Minibinder substitutions against a putative DnaT-like domain-containing protein

The target is a putative DnaT-like domain-containing protein from Pseudochrobactrum.

Target sequence: MPITSTISSYASTEQFKAHCEALGHSLVEFTDSDIHYALRNASEYLDATYGSRFIGETATFGQSLAWPRKRAKFQGRFFPDNEIPEKIITASCEAAFASLAGVGEDQELSVIENILSGLIQPEQAGASVFGSVARVQHGSV

Starting binder: DVLRVLEKHGVRLRRVEDVGSKEPPFSRVEIELPDGTVVTLFRKRKEIYVDVDGEVYRVESASSEEWRKIFRILKELAAQ

Predicted complex (target, then binder):
């Protein structure tokens, strides 16, 4: 009988509570069950929204979440392939709180993408062919 | 039943067929009620939606106050 830790969310309840305390996010209205569901949903949201754009590649075939990742280079260094980056944990906590509090999406999406800066690649739109490479030209015309 | 409770508390709902198929919902809370009904409260774009066992309803108000009211009602139902 293998004892395997299967992560169902990037952030733990304790990490979430510490995050909210540091930012002054009130949790008075919410139970631990509410928080647990919010953290699971936040992890699923991040993976669904950004999973195809995360740097590196999944560390283990078939892993339940998009992180940890191997060959994930950030600011000249590789993340360990057995760790969840702090930025992923922070983004999960913010997404979870937004779900609990019912925050409007426009502002919270900007916050989450700012936190994930450097961990996600630009989305490839219409670059499926190498027929031409659009290069920025500094000629004023 | 859950819809009747929501409407009793002033939550105006309208059945919708499609909310955009492949966009993940931004704000999302899933609650299982004691009778096994699964209710999902979520936002898409700016609107609030309630999914009751696969039937999706749009909430007339999109305010955060309405969201928190619905969430509170659903938690009370889940606690019975």
């Amino acid at each position: 009988m293998p004892i395997t830790s299967t992560i169902s969310s990037y952030a733990s309840t304790e990490q979430f509570k510490a995050h909210c305390e540091a930012l002054g996010h009130s949790l008075v209205e919410f139970t631990d069950s509410d928080i647990h569901y919010a953290l699971r949903n936040a992890s699923e949201y991040l993976d669904a929204t950004y999973g195809s754009r995360f740097i590196g590649e999944t560390a283990t075939f078939g892993q339940s979440l998009a992180w940890p990742r191997k060959r994930a280079k950030f600011q000249g260094r590789f993340f360990p392939d057995n760790e969840i980056p702090e930025k992923i944990i922070t983004a999960s906590c913010e997404a979870a709180f937004a779900s609990l509090a019912g925050v409007g999406e426009d502002q919270e999406l900007s916050v989450i993408e700012n936190i994930l800066s450097g961990l996600i690649q630009p989305e490839q739109a219409g670059a499926s062919v190498f027929g031409s490479v659009a290069r920025v030209q500094h000629g004023s015309v | 039943d859950v819809l009747r409770v929501l409407e009793k508390h002033g939550v105006r709902l309208r059945r919708v067929e499609d909310v955009g198929s492949k966009e993940p919902p931004f704000s999302r809370v899933e609650i299982e009620l004691p009778d096994g009904t699964v209710v999902t409260l979520f936002r898409k774009r700016k609107e609030i939606y309630v999914d009751v066992d696969g039937e999706v309803y749009r909430v007339e108000s999109a305010s955060s106050e309405e969201w928190r009211k619905i969430f509170r009602i659903l938690k009370e139902l889940a606690a019975q």

All structures and binding effects here are predictions, not measurements, and they may be mistaken.

Trial 1. With R43N and W67T, predicted binding seems weaker than for the starting sequence. The binder's R43, on strand 3, hydrogen bonds to the backbone of target G102, while W67, on helix 2, covers that glycine and bonds to the target's S99 backbone. The variant has no reliable pose. Shorter side chains may not reach this surface, though the two effects cannot be separated.

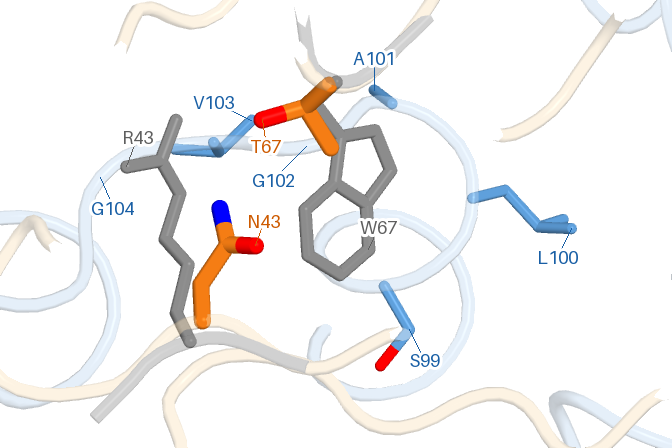
W67T and R43N overlaid on the earlier pose near target S99 to G104, with old side chains gray, new ones orange and target residues blue. Here and below, any dashes link polar atoms that lie close in one sampled model; only those that persist from model to model count as bonds in the text.

Trial 2. The V29Q and W67H variant probably binds more strongly, according to the model. On binder strand 2, V29 only grazes the target, whereas Q29 hydrogen bonds to the backbone and side chain of target S99. H67 gives up tryptophan's bond to S99 but still covers G102. The pose also shifts, bringing binder P24 onto target A48, so the gain may have several sources. Both substitutions enter the parent sequence.

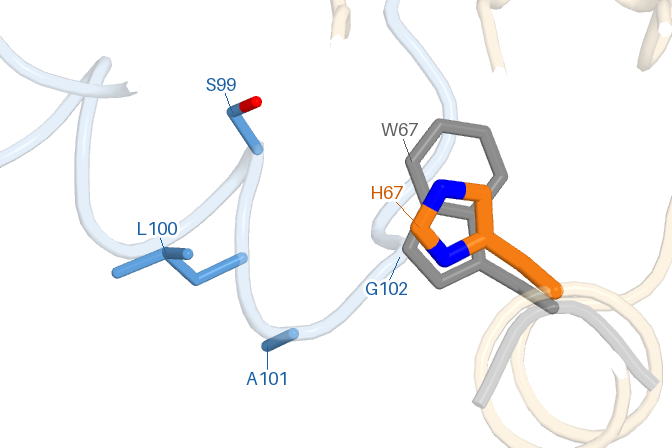
W67H beside target S99, L100, A101 and G102.

Trial 3. P24D with F71I is expected to leave the binder far less able to bind. The loop residue P24 rests on target A48, and F71, on helix 2, lies against target F30, D34 and L100. No dependable pose emerges. Either a charge against alanine or the loss of a broad aromatic face could be responsible.

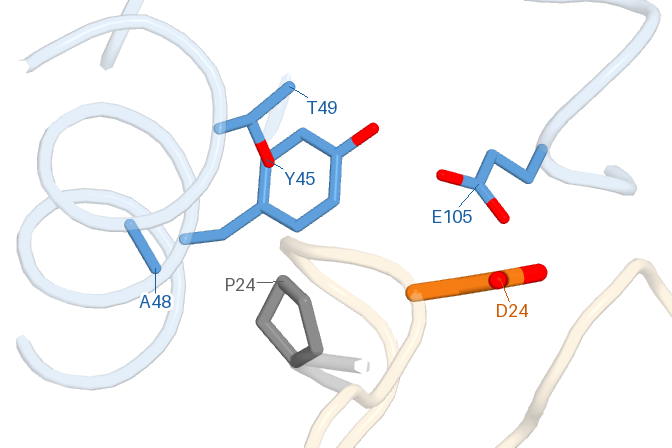
P24D overlaid on the earlier pose near target Y45, A48, T49 and E105.

Trial 4. Modelled with the target, the R28Q and S64N variant is seemingly a weaker binder. In the parent sequence, R28 on strand 2 lies along target Y37 and N41, hydrogen bonding to the tyrosine, and S64 on helix 2 bonds to the target's G102 backbone. Both replacements remain polar but differ in reach, and the uncertain pose leaves the cause open.

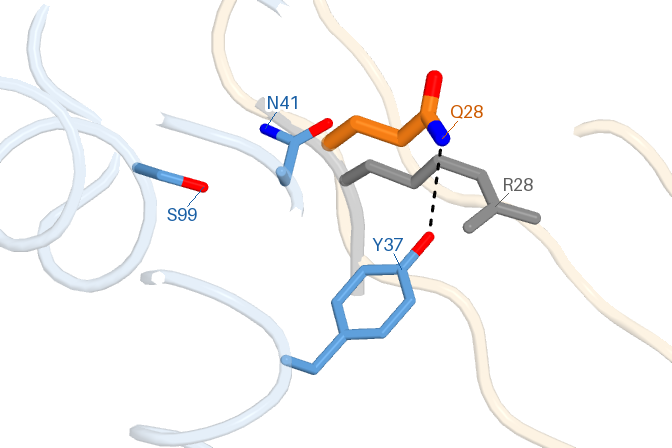
R28Q beside target Y37, N41 and S99.

Trial 5. Computed binding for R43I seems weaker than for the parent sequence. The arginine hydrogen bonds to the backbone of target G102 and leans on G104, and the variant cannot be placed reliably. Neither isoleucine nor the earlier asparagine works here, suggesting that this target loop needs a long hydrogen bond donor.

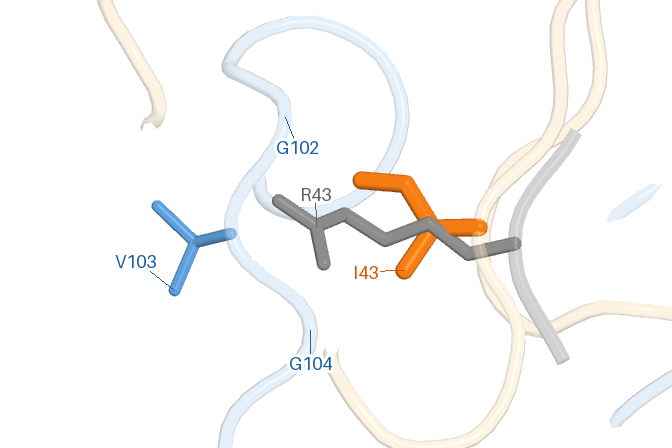
R43I beside target G102, V103 and G104.

Trial 6. The P25L variant is predicted to bind more strongly. This binder loop position hardly meets the target: proline brushes N41 and Y45, and leucine only Y45. The contacts do not explain the gain, although removing proline might let the loop settle more easily. P25L is carried forward.

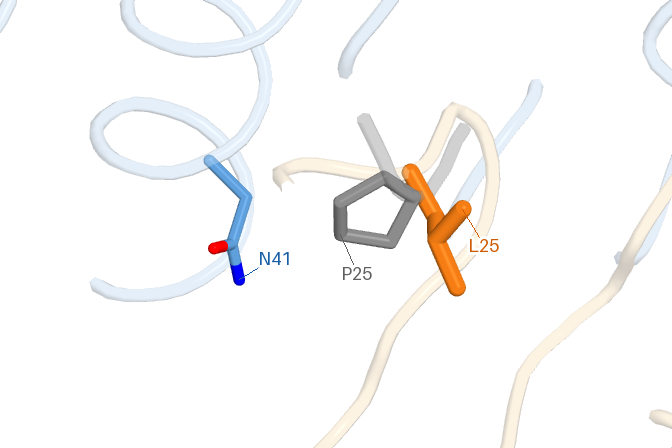
P25L near target N41.

Trial 7. R28W is expected to make the binder much less able to bind. In the current parent sequence R28 only skims the target. Tryptophan stacks against and hydrogen bonds to target Y37, and its backbone bonds to target N41. These added contacts do not account for the loss, a reminder that a busier interface need not be a better one.

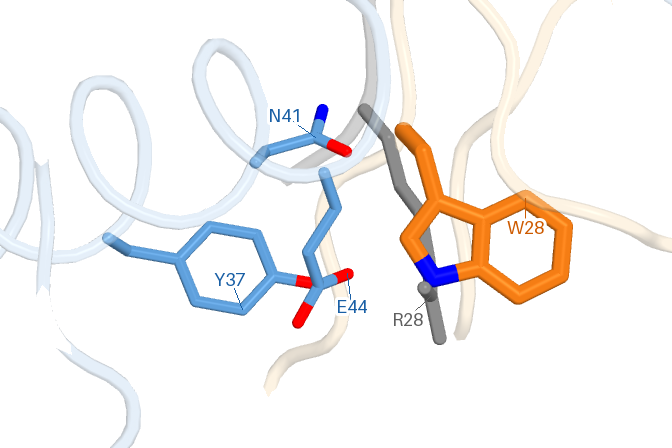
R28W beside target Y37, N41 and E44.

Trial 8. In the modelled complex, E30F with F71R appears to give a far weaker binder. Binder position 30, on strand 2, stays against target Y37. R71 keeps contact with target F30 and forms a salt bridge to D34, but leaves L100. Binder Q29 also loses its bond to the target's S99 side chain. The new charge pair may be poor compensation for hydrophobic packing, though E30F could share the blame.

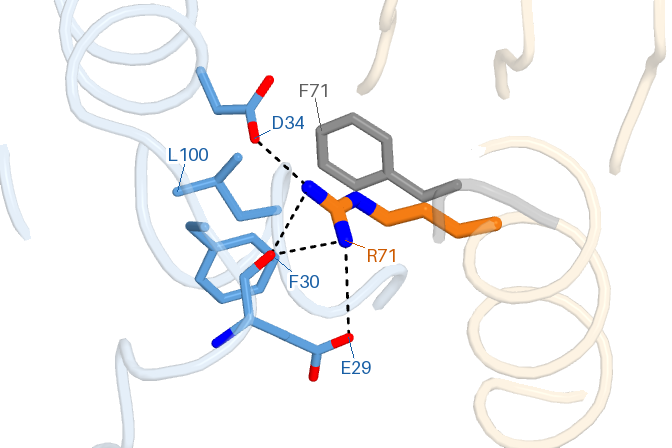
F71R beside target E29, F30, D34 and L100.

Trial 9. Predicted binding for K75E is far below that of the parent sequence. K75, on helix 2, forms a salt bridge with target D34 and hydrogen bonds to the backbone of target E29. Glutamate loses these interactions and sets a negative charge beside D34, so repulsion probably compounds the loss.

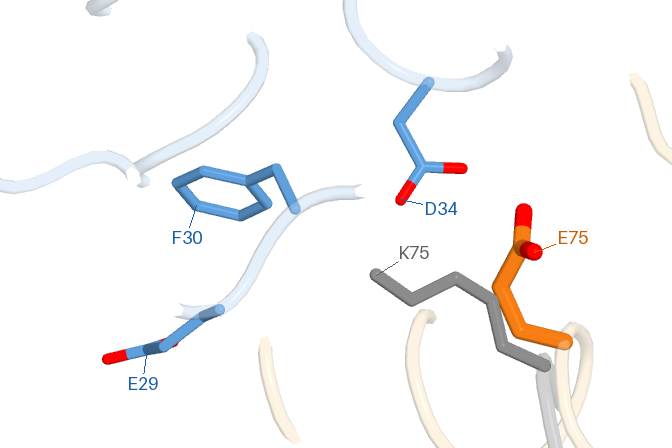
K75E beside target E29, F30 and D34.

Trial 10. The S27T variant probably binds much more strongly, by the model's account. On strand 2, serine touches target S99 and bonds to its backbone, while threonine instead sits against target E105. Binder R45 gains backbone hydrogen bonds with E105, and binder R68 a salt bridge with target E29. The branched side chain may steady the strand and seat its neighbors better. S27T joins the parent sequence.

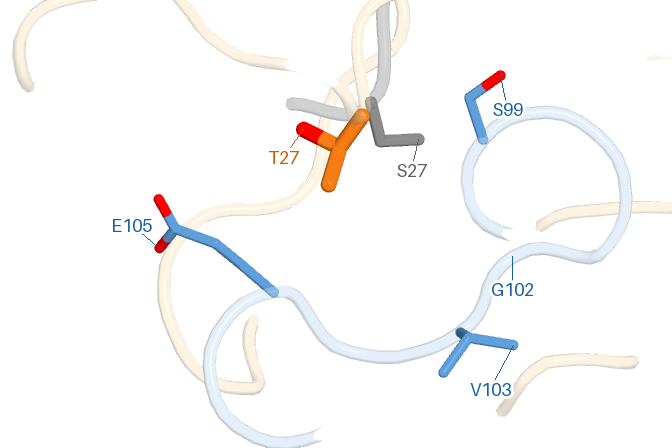
S27T beside target S99, G102, V103 and E105.

Trial 11. R28K with H67F is expected to leave the binder better able to bind. Where R28 makes only glancing contacts, K28 bonds through its backbone to target S99. F67 covers target G102 as histidine does, and binder T27 moves from target E105 onto S99 and G102. A less polar ring may suit the exposed glycine, but neither substitution is tested alone. Both are kept.

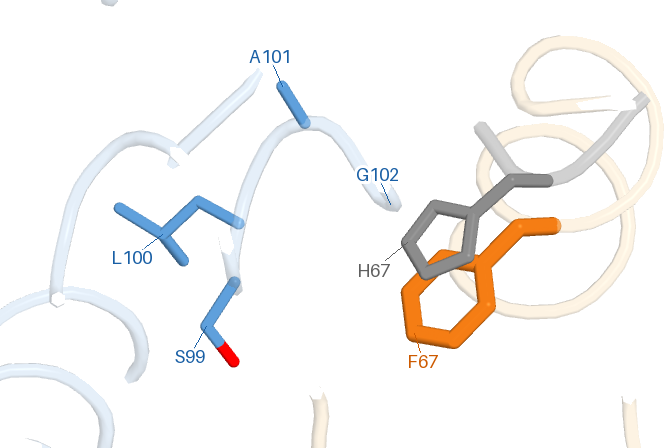
H67F beside target S99, L100, A101 and G102.

Trial 12. The modelled T27L and Q29P variant is seemingly a far weaker binder. T27 nestles against target S99 and G102 and hydrogen bonds to the V103 backbone, while Q29 bonds to target S99. No convincing pose remains. Neither new side chain can hydrogen bond, and proline may also distort strand 2.

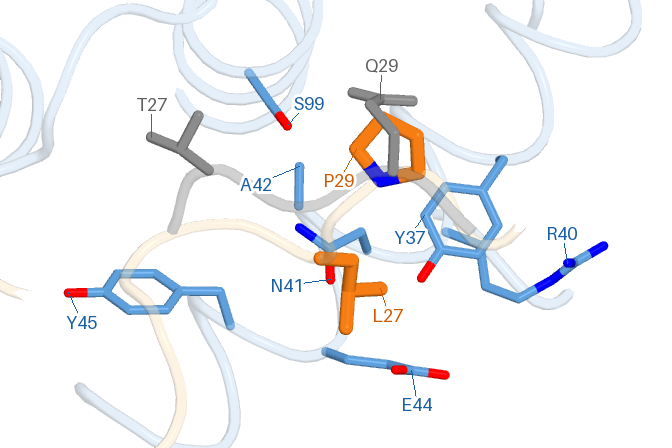
T27L and Q29P overlaid on the earlier pose near target Y37, N41, Y45 and S99.

Trial 13. With F26K and Q29E, computed binding seems much weaker than for the parent sequence. The binder's loop residue F26 fills a pocket lined by target Y45, A95, A98, G104, E105, E108 and I112. The variant's placement is uncertain. Lysine probably fills that pocket poorly despite the nearby glutamates, and glutamate at binder position 29 lacks the amide that can donate a bond to target S99.

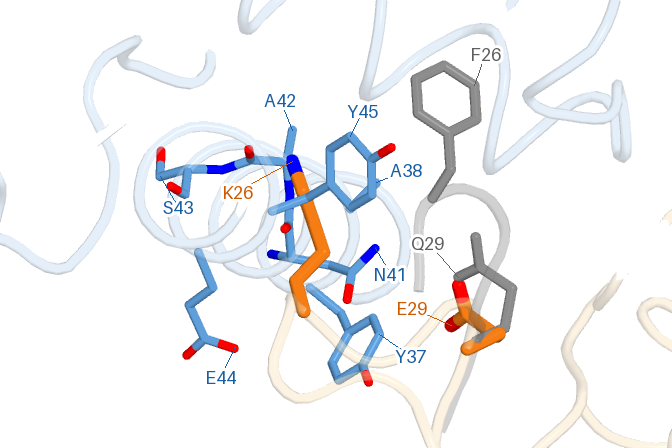
F26K and Q29E overlaid on the earlier pose near target Y37, N41 and Y45.

Trial 14. The F67I variant is predicted to bind far less strongly. Phenylalanine lies over target G102, and with isoleucine there is no trustworthy pose. Tryptophan, histidine and phenylalanine all cover this glycine, whereas the threonine and isoleucine variants both fare worse. A flat ring seems to matter more than hydrophobicity alone.

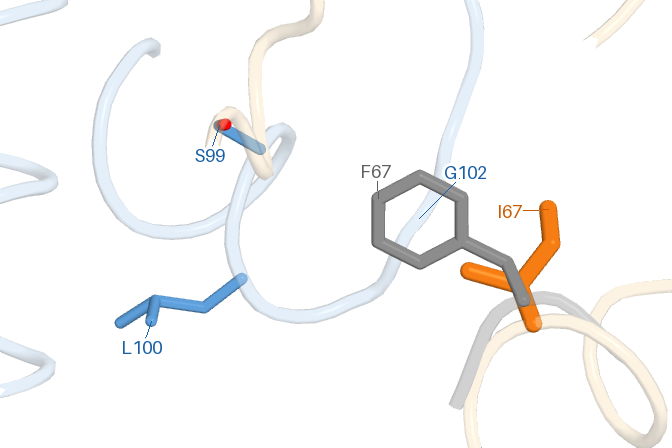
F67I beside target S99, L100 and G102.

Trial 15. R72K is expected to leave the binder about as able to bind as before. R72, on helix 2, forms a salt bridge with target E29, while lysine makes no lasting contact. That bridge apparently contributes little, and the parent sequence keeps arginine.

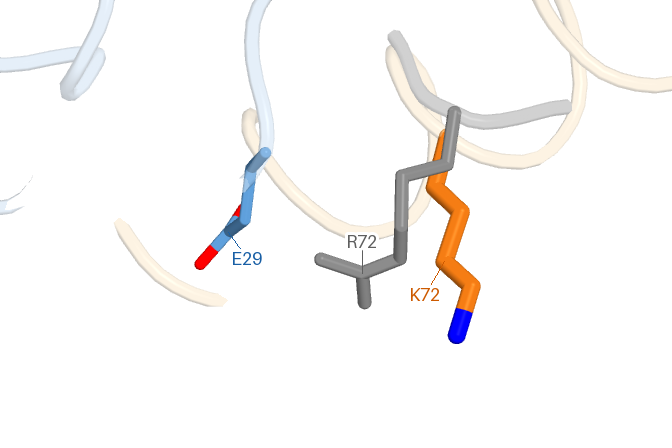
R72K near target E29.

Trial 16. Modelled with the target, F26N with E30Y appears to be a much weaker binder. N26 still touches target Y45, A95 and E108 and adds a backbone bond to S99, but loses A98, G104, E105 and I112. Y30 stays on target Y37, while binder F71 slips off L100. An underfilled pocket is a plausible cause, although the tyrosine may contribute.

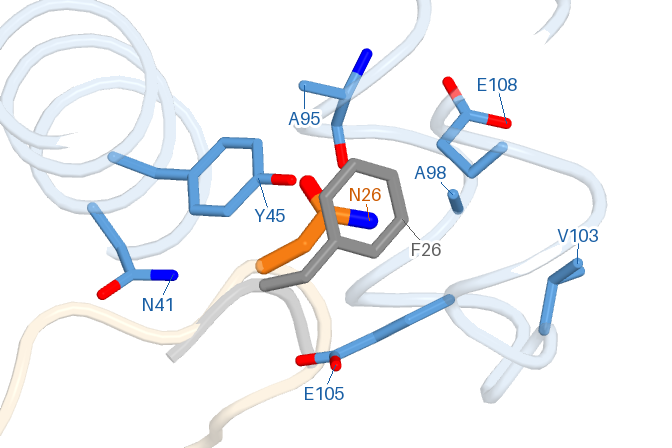
F26N among target N41, Y45, A95, A98, E105 and E108.

Trial 17. Predicted binding for E30L seems level with the parent sequence. Leucine rests against target Y37 just as glutamate does, so this contact apparently needs no charge. The substitution is not retained.

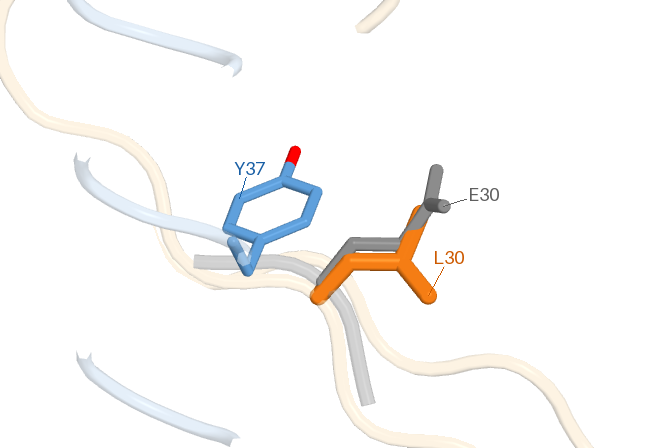
E30L beside target Y37.

Trial 18. The R72M variant is computed to bind about as strongly as the parent sequence. Methionine trades the salt bridge with target E29 for packing against target E29 and F30. As with lysine, losing the bridge seems to cost little, and R72 stays.

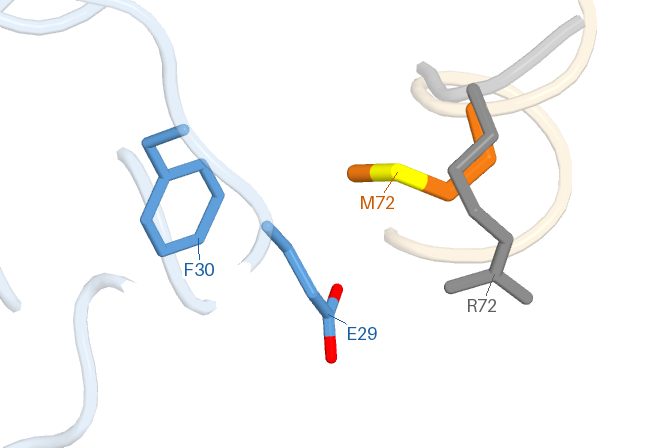
R72M beside target E29 and F30.

The best design is the one reached in trial 11, which differs from the start by P25L, S27T, R28K, V29Q and W67F. It is predicted to bind far better than the starting binder, with a confidently modelled interface.

Final binder: DVLRVLEKHGVRLRRVEDVGSKEPLFTKQEIELPDGTVVTLFRKRKEIYVDVDGEVYRVESASSEEFRKIFRILKELAAQ

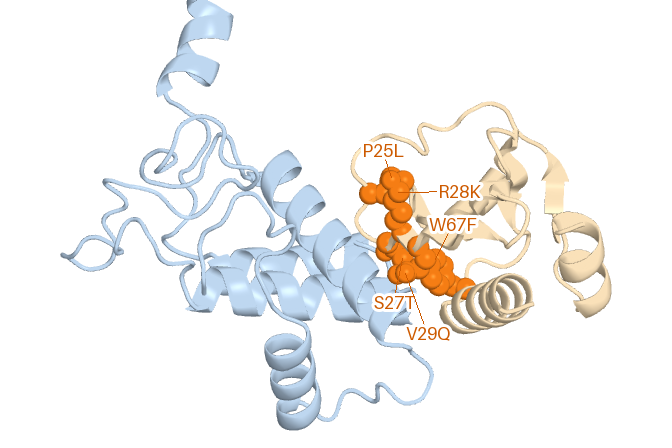
The final complex, with the target pale blue, the binder pale orange and side chains that differ from the start as orange spheres.

The predictions favor a binder that grips the target's S99 to G104 stretch with hydrogen bonds, many to its backbone: threonine at binder position 27, glutamine at 29 and arginine at 43, with S64 alongside. An aromatic ring at 67 covers the target's G102. On one side, binder F26 fills the pocket around target Y45, A98 and I112. On the other, binder F71 covers target F30 and L100, and K75 pairs with target D34. Leucine is favored over proline at binder position 25, while 72 tolerates lysine or methionine and 30 tolerates leucine.

The clearest things to avoid, each computed singly, are an acid at binder position 75, isoleucine at 43 or 67, and tryptophan at 28. Replacing F26 or F71 also looks costly, though that evidence comes only from paired substitutions.